Nanobody variants against MraZ

The target is the transcriptional regulator MraZ from Bacillota: MLIGEYQHIVDAKGRVFIPARFREELGLRFIVSKGLDNCLFVYSIKEWALLEEKIRSLPLSKARNLQRFFFAGAAEVEADKQGRVLIPQSLRDYASLTKEVTIIGASNRVEIWDKQKWEDMCEGITPQSIAEAMDELGF

The starting nanobody, numbered sequentially along its chain, is: EVQLVESGGGLVQPGGSLTLSCAASGFTIIGLIMAWYRQAPGKKRELVAFIMSTGKTGYMDSVKGRFTISRDNAKNSVYLQMNSLRAEDTAVYYCAAISLAAGFGSWGQGTLVTVSS

A model of the two together, with the target as the first chain:
Amino acid sequence: MLIGEYQHIVDAKGRVFIPARFREELGLRFIVSKGLDNCLFVYSIKEWALLEEKIRSLPLSKARNLQRFFFAGAAEVEADKQGRVLIPQSLRDYASLTKEVTIIGASNRVEIWDKQKWEDMCEGITPQSIAEAMDELGF
Amino acid sequence: EVQLVESGGGLVQPGGSLTLSCAASGFTIIGLIMAWYRQAPGKKRELVAFIMSTGKTGYMDSVKGRFTISRDNAKNSVYLQMNSLRAEDTAVYYCAAISLAAGFGSWGQGTLVTVSS
Repeated sequence: MLIGEYQHIVDAKGRVFIPARFREELGLRFIVSKGLDNCLFVYSIKEWALLEEKIRSLPLSKARNLQRFFFAGAAEVEADKQGRVLIPQSLRDYASLTKEVTIIGASNRVEIWDKQKWEDMCEGITPQSIAEAMDELGF
Repeated sequence: EVQLVESGGGLVQPGGSLTLSCAASGFTIIGLIMAWYRQAPGKKRELVAFIMSTGKTGYMDSVKGRFTISRDNAKNSVYLQMNSLRAEDTAVYYCAAISLAAGFGSWGQGTLVTVSS
């Protein structure tokens, strides 16, 4: 299960370090696609195939929109020896990845966020909002 | 395999201080939200304090200014410094590790804090 959050940078060549703990789950090659809320989703090949199968089971009108959103711009990538992956420019533009990024585990996927966008989303987190979310999870 | 172990609870007089510790094993706390919950007799468990991986903290109103949460990622541990303790702080205190994005939560078995003269 993918969990945790880590802070890294996009280097001058557009490469982002993926934490080793996440690479153990993602495998050598994995998929980067557009995510919701202008972040990037990162899937292992296995999890990507499961997503594709689930989308195919939907009514055609819904399936087409999701296929265009997730698949048309997706890239299969491989981490280098130092654990970095080159994120295509179009995906970096979509997620506004220019310097500092936050990389999070979201159970069956990894997400890559612009650091400031992630912090803005987290700014509303309070003791009460955490407690409410934990109650909803049955924790 | 995944464990959180609390320590440092005990009996203390009103106005006193205690430091609670929580050691994690089987996983790293790096990148997780760490929190302290407490449950007083006959009451629901309530979140006392949290600390995010960024260092951002939050506290329930009744402990703000008296309690300080901190984390040491190198020791895989989180702490709660409790000062100016009151009788209403008497509870079992639980350490928790949380990832909201992953829908993950884990906590320990708790440590008892009793504030009594």

Every structure and effect reported here comes from computational prediction, not from measurement.

Under G105I, predicted binding to the target is impaired. The binder's Gly105, in CDR3, only grazes target Met134 and Phe139. Isoleucine looks like a reasonable partner for these hydrophobic residues, but the variant has no reliable docked arrangement. Perhaps the loop needs glycine's small size or backbone freedom. The starting nanobody remains the parent sequence.

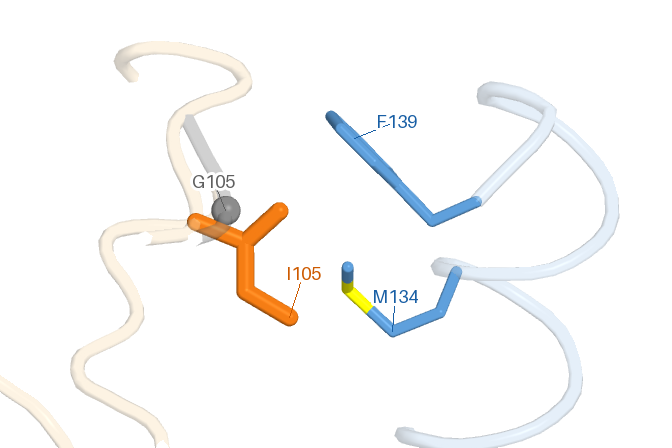
G105I beside target Met134 and Phe139, with the old side chain gray, the new one orange and target residues blue. Each close-up shows one of several predicted models, with close polar atoms joined by dashes; the text counts only contacts that most of the models share.

The I30L design comes out about equivalent to the parent sequence in predicted binding. Ile30 in CDR1 brushes target Glu5, whereas leucine rests against target Tyr6. The new contact brings no evident gain, and Ile30 stays.

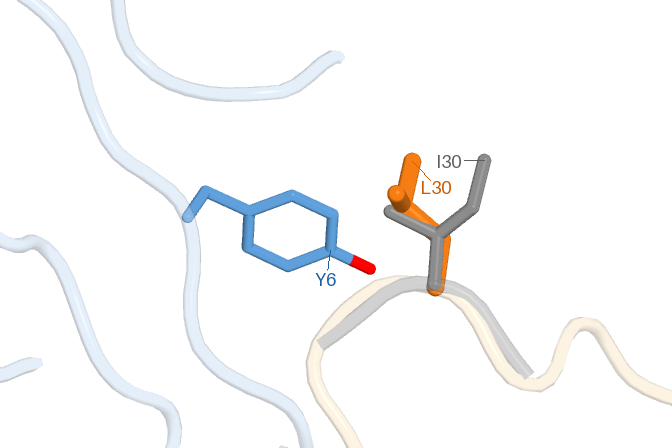
I30L beside target Tyr6.

The modelled effect of S106K on binding is neutral. Ser106 in CDR3 makes only marginal contact with target Phe139, and lysine finds no lasting partner, so the position appears to contribute little. Serine is kept.

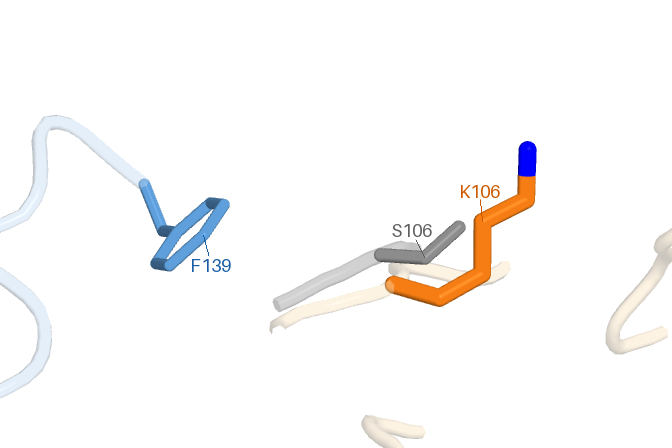
S106K with target Phe139.

For the design with K56V and G58Y, computed binding strength is lower than for the parent sequence. In CDR2, Lys56 hydrogen-bonds to the backbone of target Cys122, Glu123 and Ile125, while Gly58 just reaches target Pro127. The variant cannot be placed with confidence. Valine's side chain cannot donate those bonds, and tyrosine may crowd the proline, so either replacement could be responsible. Both are dropped.

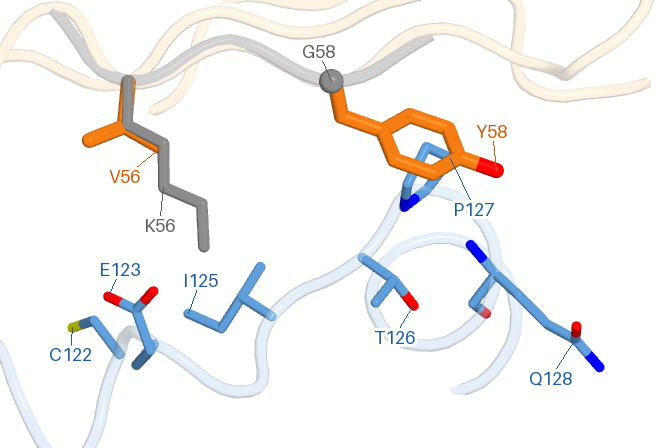
K56V and G58Y laid onto the parent's pose, with target Cys122, Glu123 and Ile125 through Gln128.

The verdict on K56F with A101I is reduced predicted binding. Phenylalanine also lacks the amino group that Lys56 offers the target backbone. Ala101 in CDR3 sits against target Ala106, where a larger, branched side chain may not fit. With no dependable model of the complex, both explanations are tentative, and the parent sequence stands.

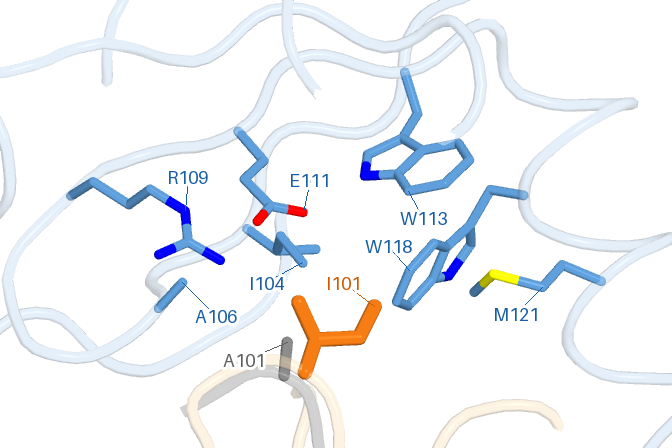
A101I among target residues including Ile104, Ala106, Trp113 and Trp118.

T28Y with L32W versus the parent sequence gives a large predicted advantage to the parent. In CDR1, Thr28 lightly touches target Arg21 and Leu32 packs against target Ile3. Two bulky aromatics may be more than this loop can accommodate at the target surface, although the variant's placement is too uncertain to show a clash. Neither is kept.

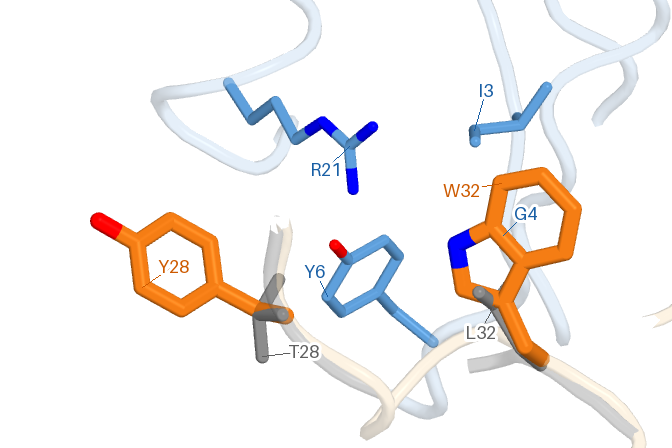
T28Y and L32W laid onto the parent's pose, with target Ile3, Gly4, Tyr6 and Arg21.

Under M52R, predicted binding is improved. Met52 in CDR2 lies against target Cys122 and Ile125. Arginine keeps the Cys122 contact and forms salt bridges with target Glu5 and Glu119. Its long chain can still pack while its positive tip reaches two acidic residues, one on a strand and one on a helix, which probably explains the gain. This design becomes the parent sequence.

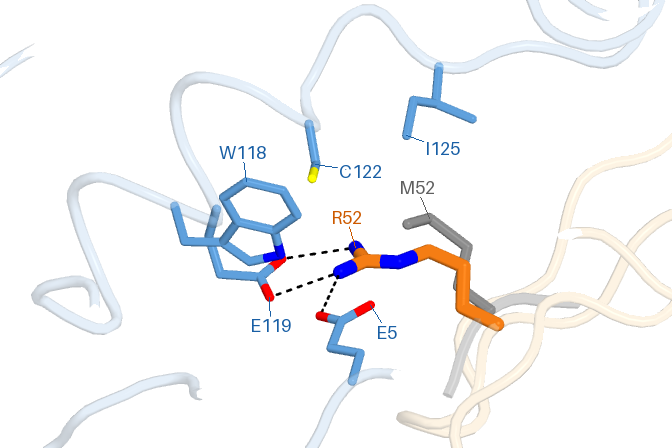
M52R with target Glu5, Trp118, Glu119, Cys122 and Ile125.

The design combining R52L and S99I comes out far worse than the parent sequence in predicted binding. Leucine cannot reproduce the salt bridges of binder Arg52, and isoleucine adds bulk where Ser99 in CDR3 already meets target Ile3. No convincing complex emerges. The lost charge is a likely cause, though the two effects cannot be separated. Arg52 and Ser99 stay.

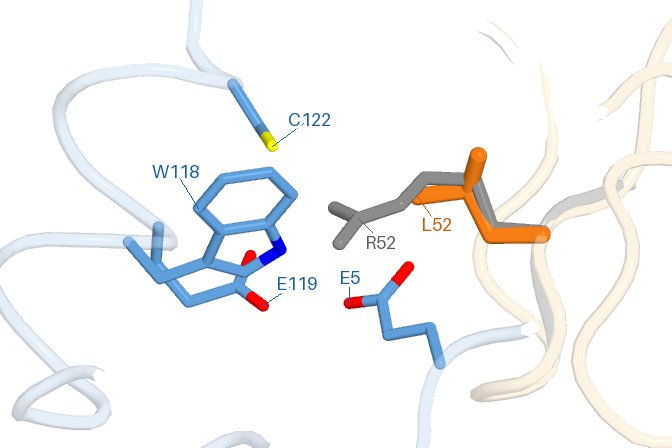
R52L laid onto the parent's pose, with target Glu5, Trp118, Glu119 and Cys122.

The computed effect of F50T with Y59K on binding is strongly negative. Phe50 in CDR2 covers target Ile125, Thr126, Pro127 and Ile130, while binder Tyr59 only skims that proline. The variant has no well-defined position on the target. Threonine is probably too small and polar to cover this largely hydrophobic patch, though the new lysine may also cost something. The pair is discarded.

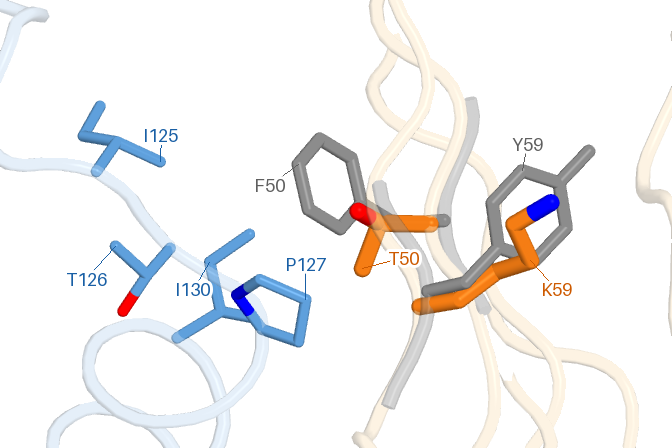
F50T and Y59K with target Ile125, Thr126, Pro127 and Ile130.

With S53A and T54F, modelled binding strength is higher than for the parent sequence. CDR2 position 53 stays in slight contact with target Glu5. Binder Thr54 only grazes target Glu5, Gln7 and Glu119, whereas phenylalanine lies along the target strand at Glu5, Tyr6 and Gln7. The ring's broader packing is a plausible source of the gain, but it is not tested alone. Both replacements are carried forward.

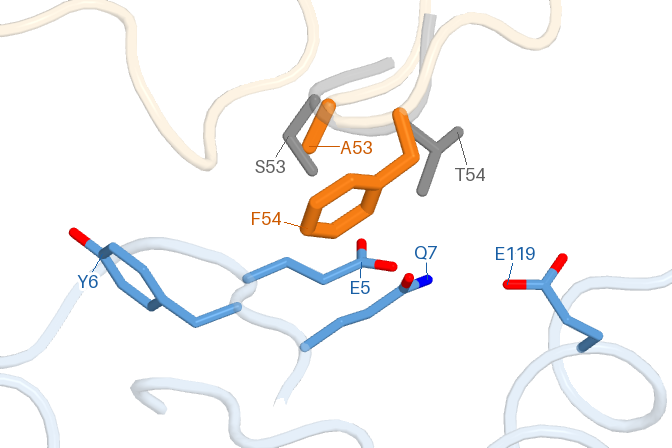
T54F and S53A with target Glu5, Tyr6, Gln7 and Glu119.

The verdict on L32F with F54T is sharply reduced predicted binding. The binder gives up the ring covering target Glu5 through Gln7, and its Leu32, against target Ile3, becomes larger and more rigid. The resulting complex is too uncertain to interpret. Lost packing at one site and crowding at the other could both contribute. The parent sequence is unchanged.

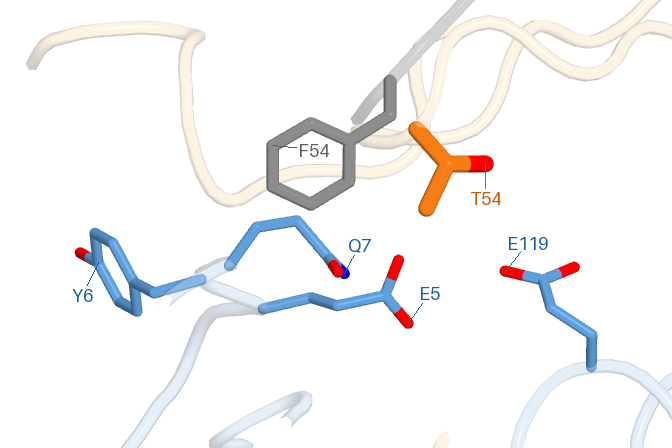
F54T with target Glu5, Tyr6, Gln7 and Glu119.

Comparing A53S plus F54S with the parent sequence, the predicted advantage goes to the parent by a wide margin. Binder Ser53 hydrogen-bonds to target Glu5, but Ser54 loses the strand packing and scarcely reaches target Glu119. Elsewhere, binder Ile33 gains contact with target Ile130, while binder Leu100 leaves target Ile130 and Met134. The hydrogen bond apparently does not make up for the lost packing, and neither serine is adopted.

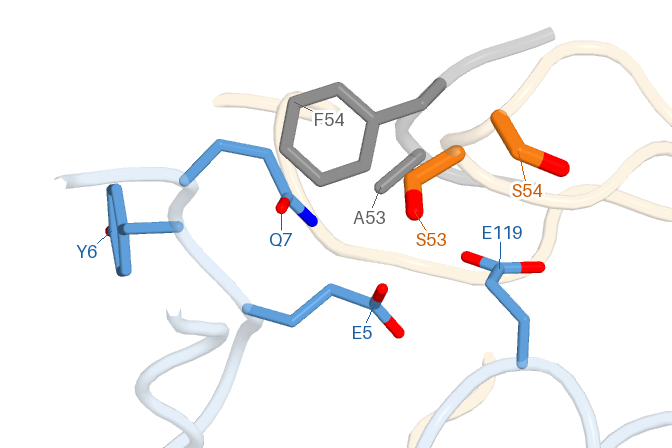
F54S and A53S with target Glu5, Tyr6, Gln7 and Glu119.

Under G31P with R52K, predicted binding is severely impaired. Gly31 in CDR1 shares a backbone-to-backbone hydrogen bond with target Glu5, which proline could disrupt because it restricts the backbone and has no amide hydrogen. Lysine keeps the charge of binder Arg52 but is shorter and may not span target Glu5 and Glu119. The variant does not dock reliably, leaving both explanations open, and it is set aside.

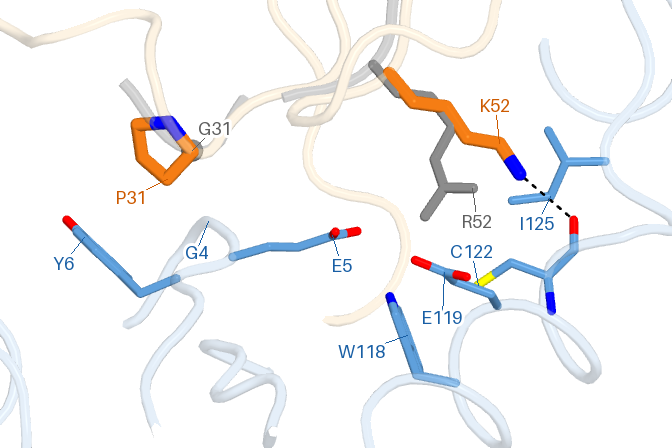
R52K and G31P among target residues including Glu5, Tyr6, Glu119 and Cys122.

The design with I30G and F104W comes out better than the parent sequence in predicted binding. Binder Ile30, which in this parent packs against target Tyr6, becomes a glycine with no persistent contact. In CDR3, tryptophan meets target Met1 and Ile3, as phenylalanine does. Binder Ala53 also settles against target Glu5, while binder Leu100 loses target Met134. The larger ring may bury more hydrophobic surface, or glycine may relax CDR1, but the contacts do not settle the cause. Both replacements enter the parent sequence.

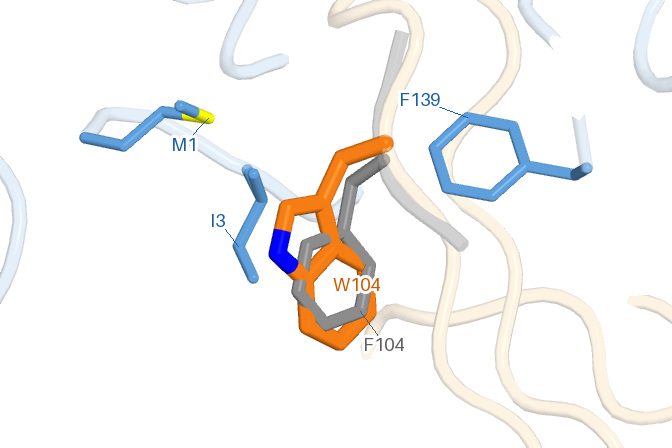
F104W with target Met1, Ile3 and Phe139.

The expected effect of K56Y with G105Y on binding is negative. By now binder Lys56 has no stable target contact, and tyrosine there has none either. Binder Tyr105 packs against target Met134, Leu137 and Phe139, a patch that glycine hardly reaches. Binder Tyr37 and Arg45 also gain contact with target Phe139, but binder Leu100 loses target Ile130. The added contacts do not explain the decline, which might reflect a displaced CDR3. The parent sequence is retained.

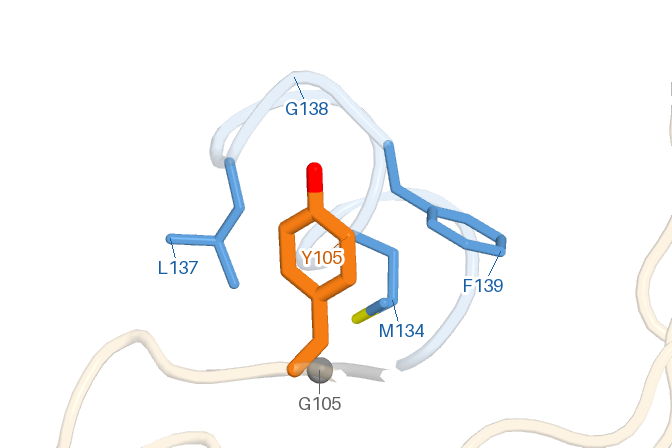
G105Y with target Met134, Leu137, Gly138 and Phe139.

Predicted binding strength for S106N seems level with the parent sequence. Neither serine nor asparagine at this CDR3 position engages the target consistently, so the tie is unsurprising. Ser106 stays.

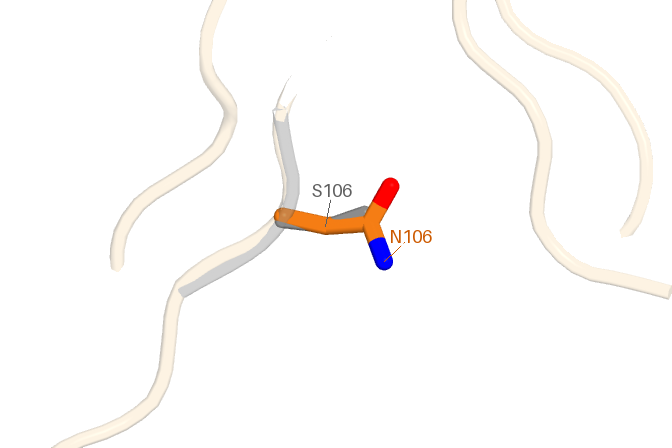
S106N, with no target residue near enough to be drawn.

The best design carries I30G, M52R, S53A, T54F and F104W. It has a confidently modelled interface and is predicted to bind far better than the starting nanobody.

Its sequence is: EVQLVESGGGLVQPGGSLTLSCAASGFTIGGLIMAWYRQAPGKKRELVAFIRAFGKTGYMDSVKGRFTISRDNAKNSVYLQMNSLRAEDTAVYYCAAISLAAGWGSWGQGTLVTVSS

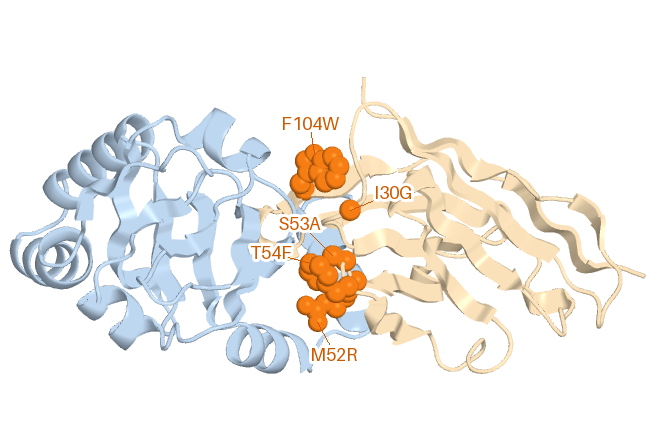
The whole final complex, with the target pale blue, the binder pale orange and side chains that differ from the start as orange spheres.

Against MraZ, the predictions favor a binder that pairs a well-placed positive charge with broad hydrophobic packing. The clearest preference is for arginine at binder position 52, bridging target Glu5 and Glu119, the only gain traced to a single replacement. Along the target's N-terminal segment, the favored binder has an aromatic Phe54 and a small Ala53 at the strand, a backbone hydrogen bond from Gly31, and Leu32 and Trp104 against target Ile3. Support for these residues, as for binder Gly30, comes from paired replacements.

Toward the target's C terminus, binder Phe50 and Leu47 cover the patch around target Pro127 and Ile130. Binder Leu100, Ile98 and Trp107 supply hydrophobic partners for target Ile130, Met134 and Phe139, respectively, and the binder's small Ala101 and Ala102 sit against target Ala106. Most of these positions are not varied, so their roles rest on the modelled structure.

The predictions disfavor designs that give up binder Arg52, put small polar residues in place of Phe50 or Phe54, or introduce proline at 31, aromatics at 32 or bulk at 58, 101 or 105. Designs replacing binder Lys56 also fare worse, always alongside another change, while position 106 tolerates both polar replacements tried.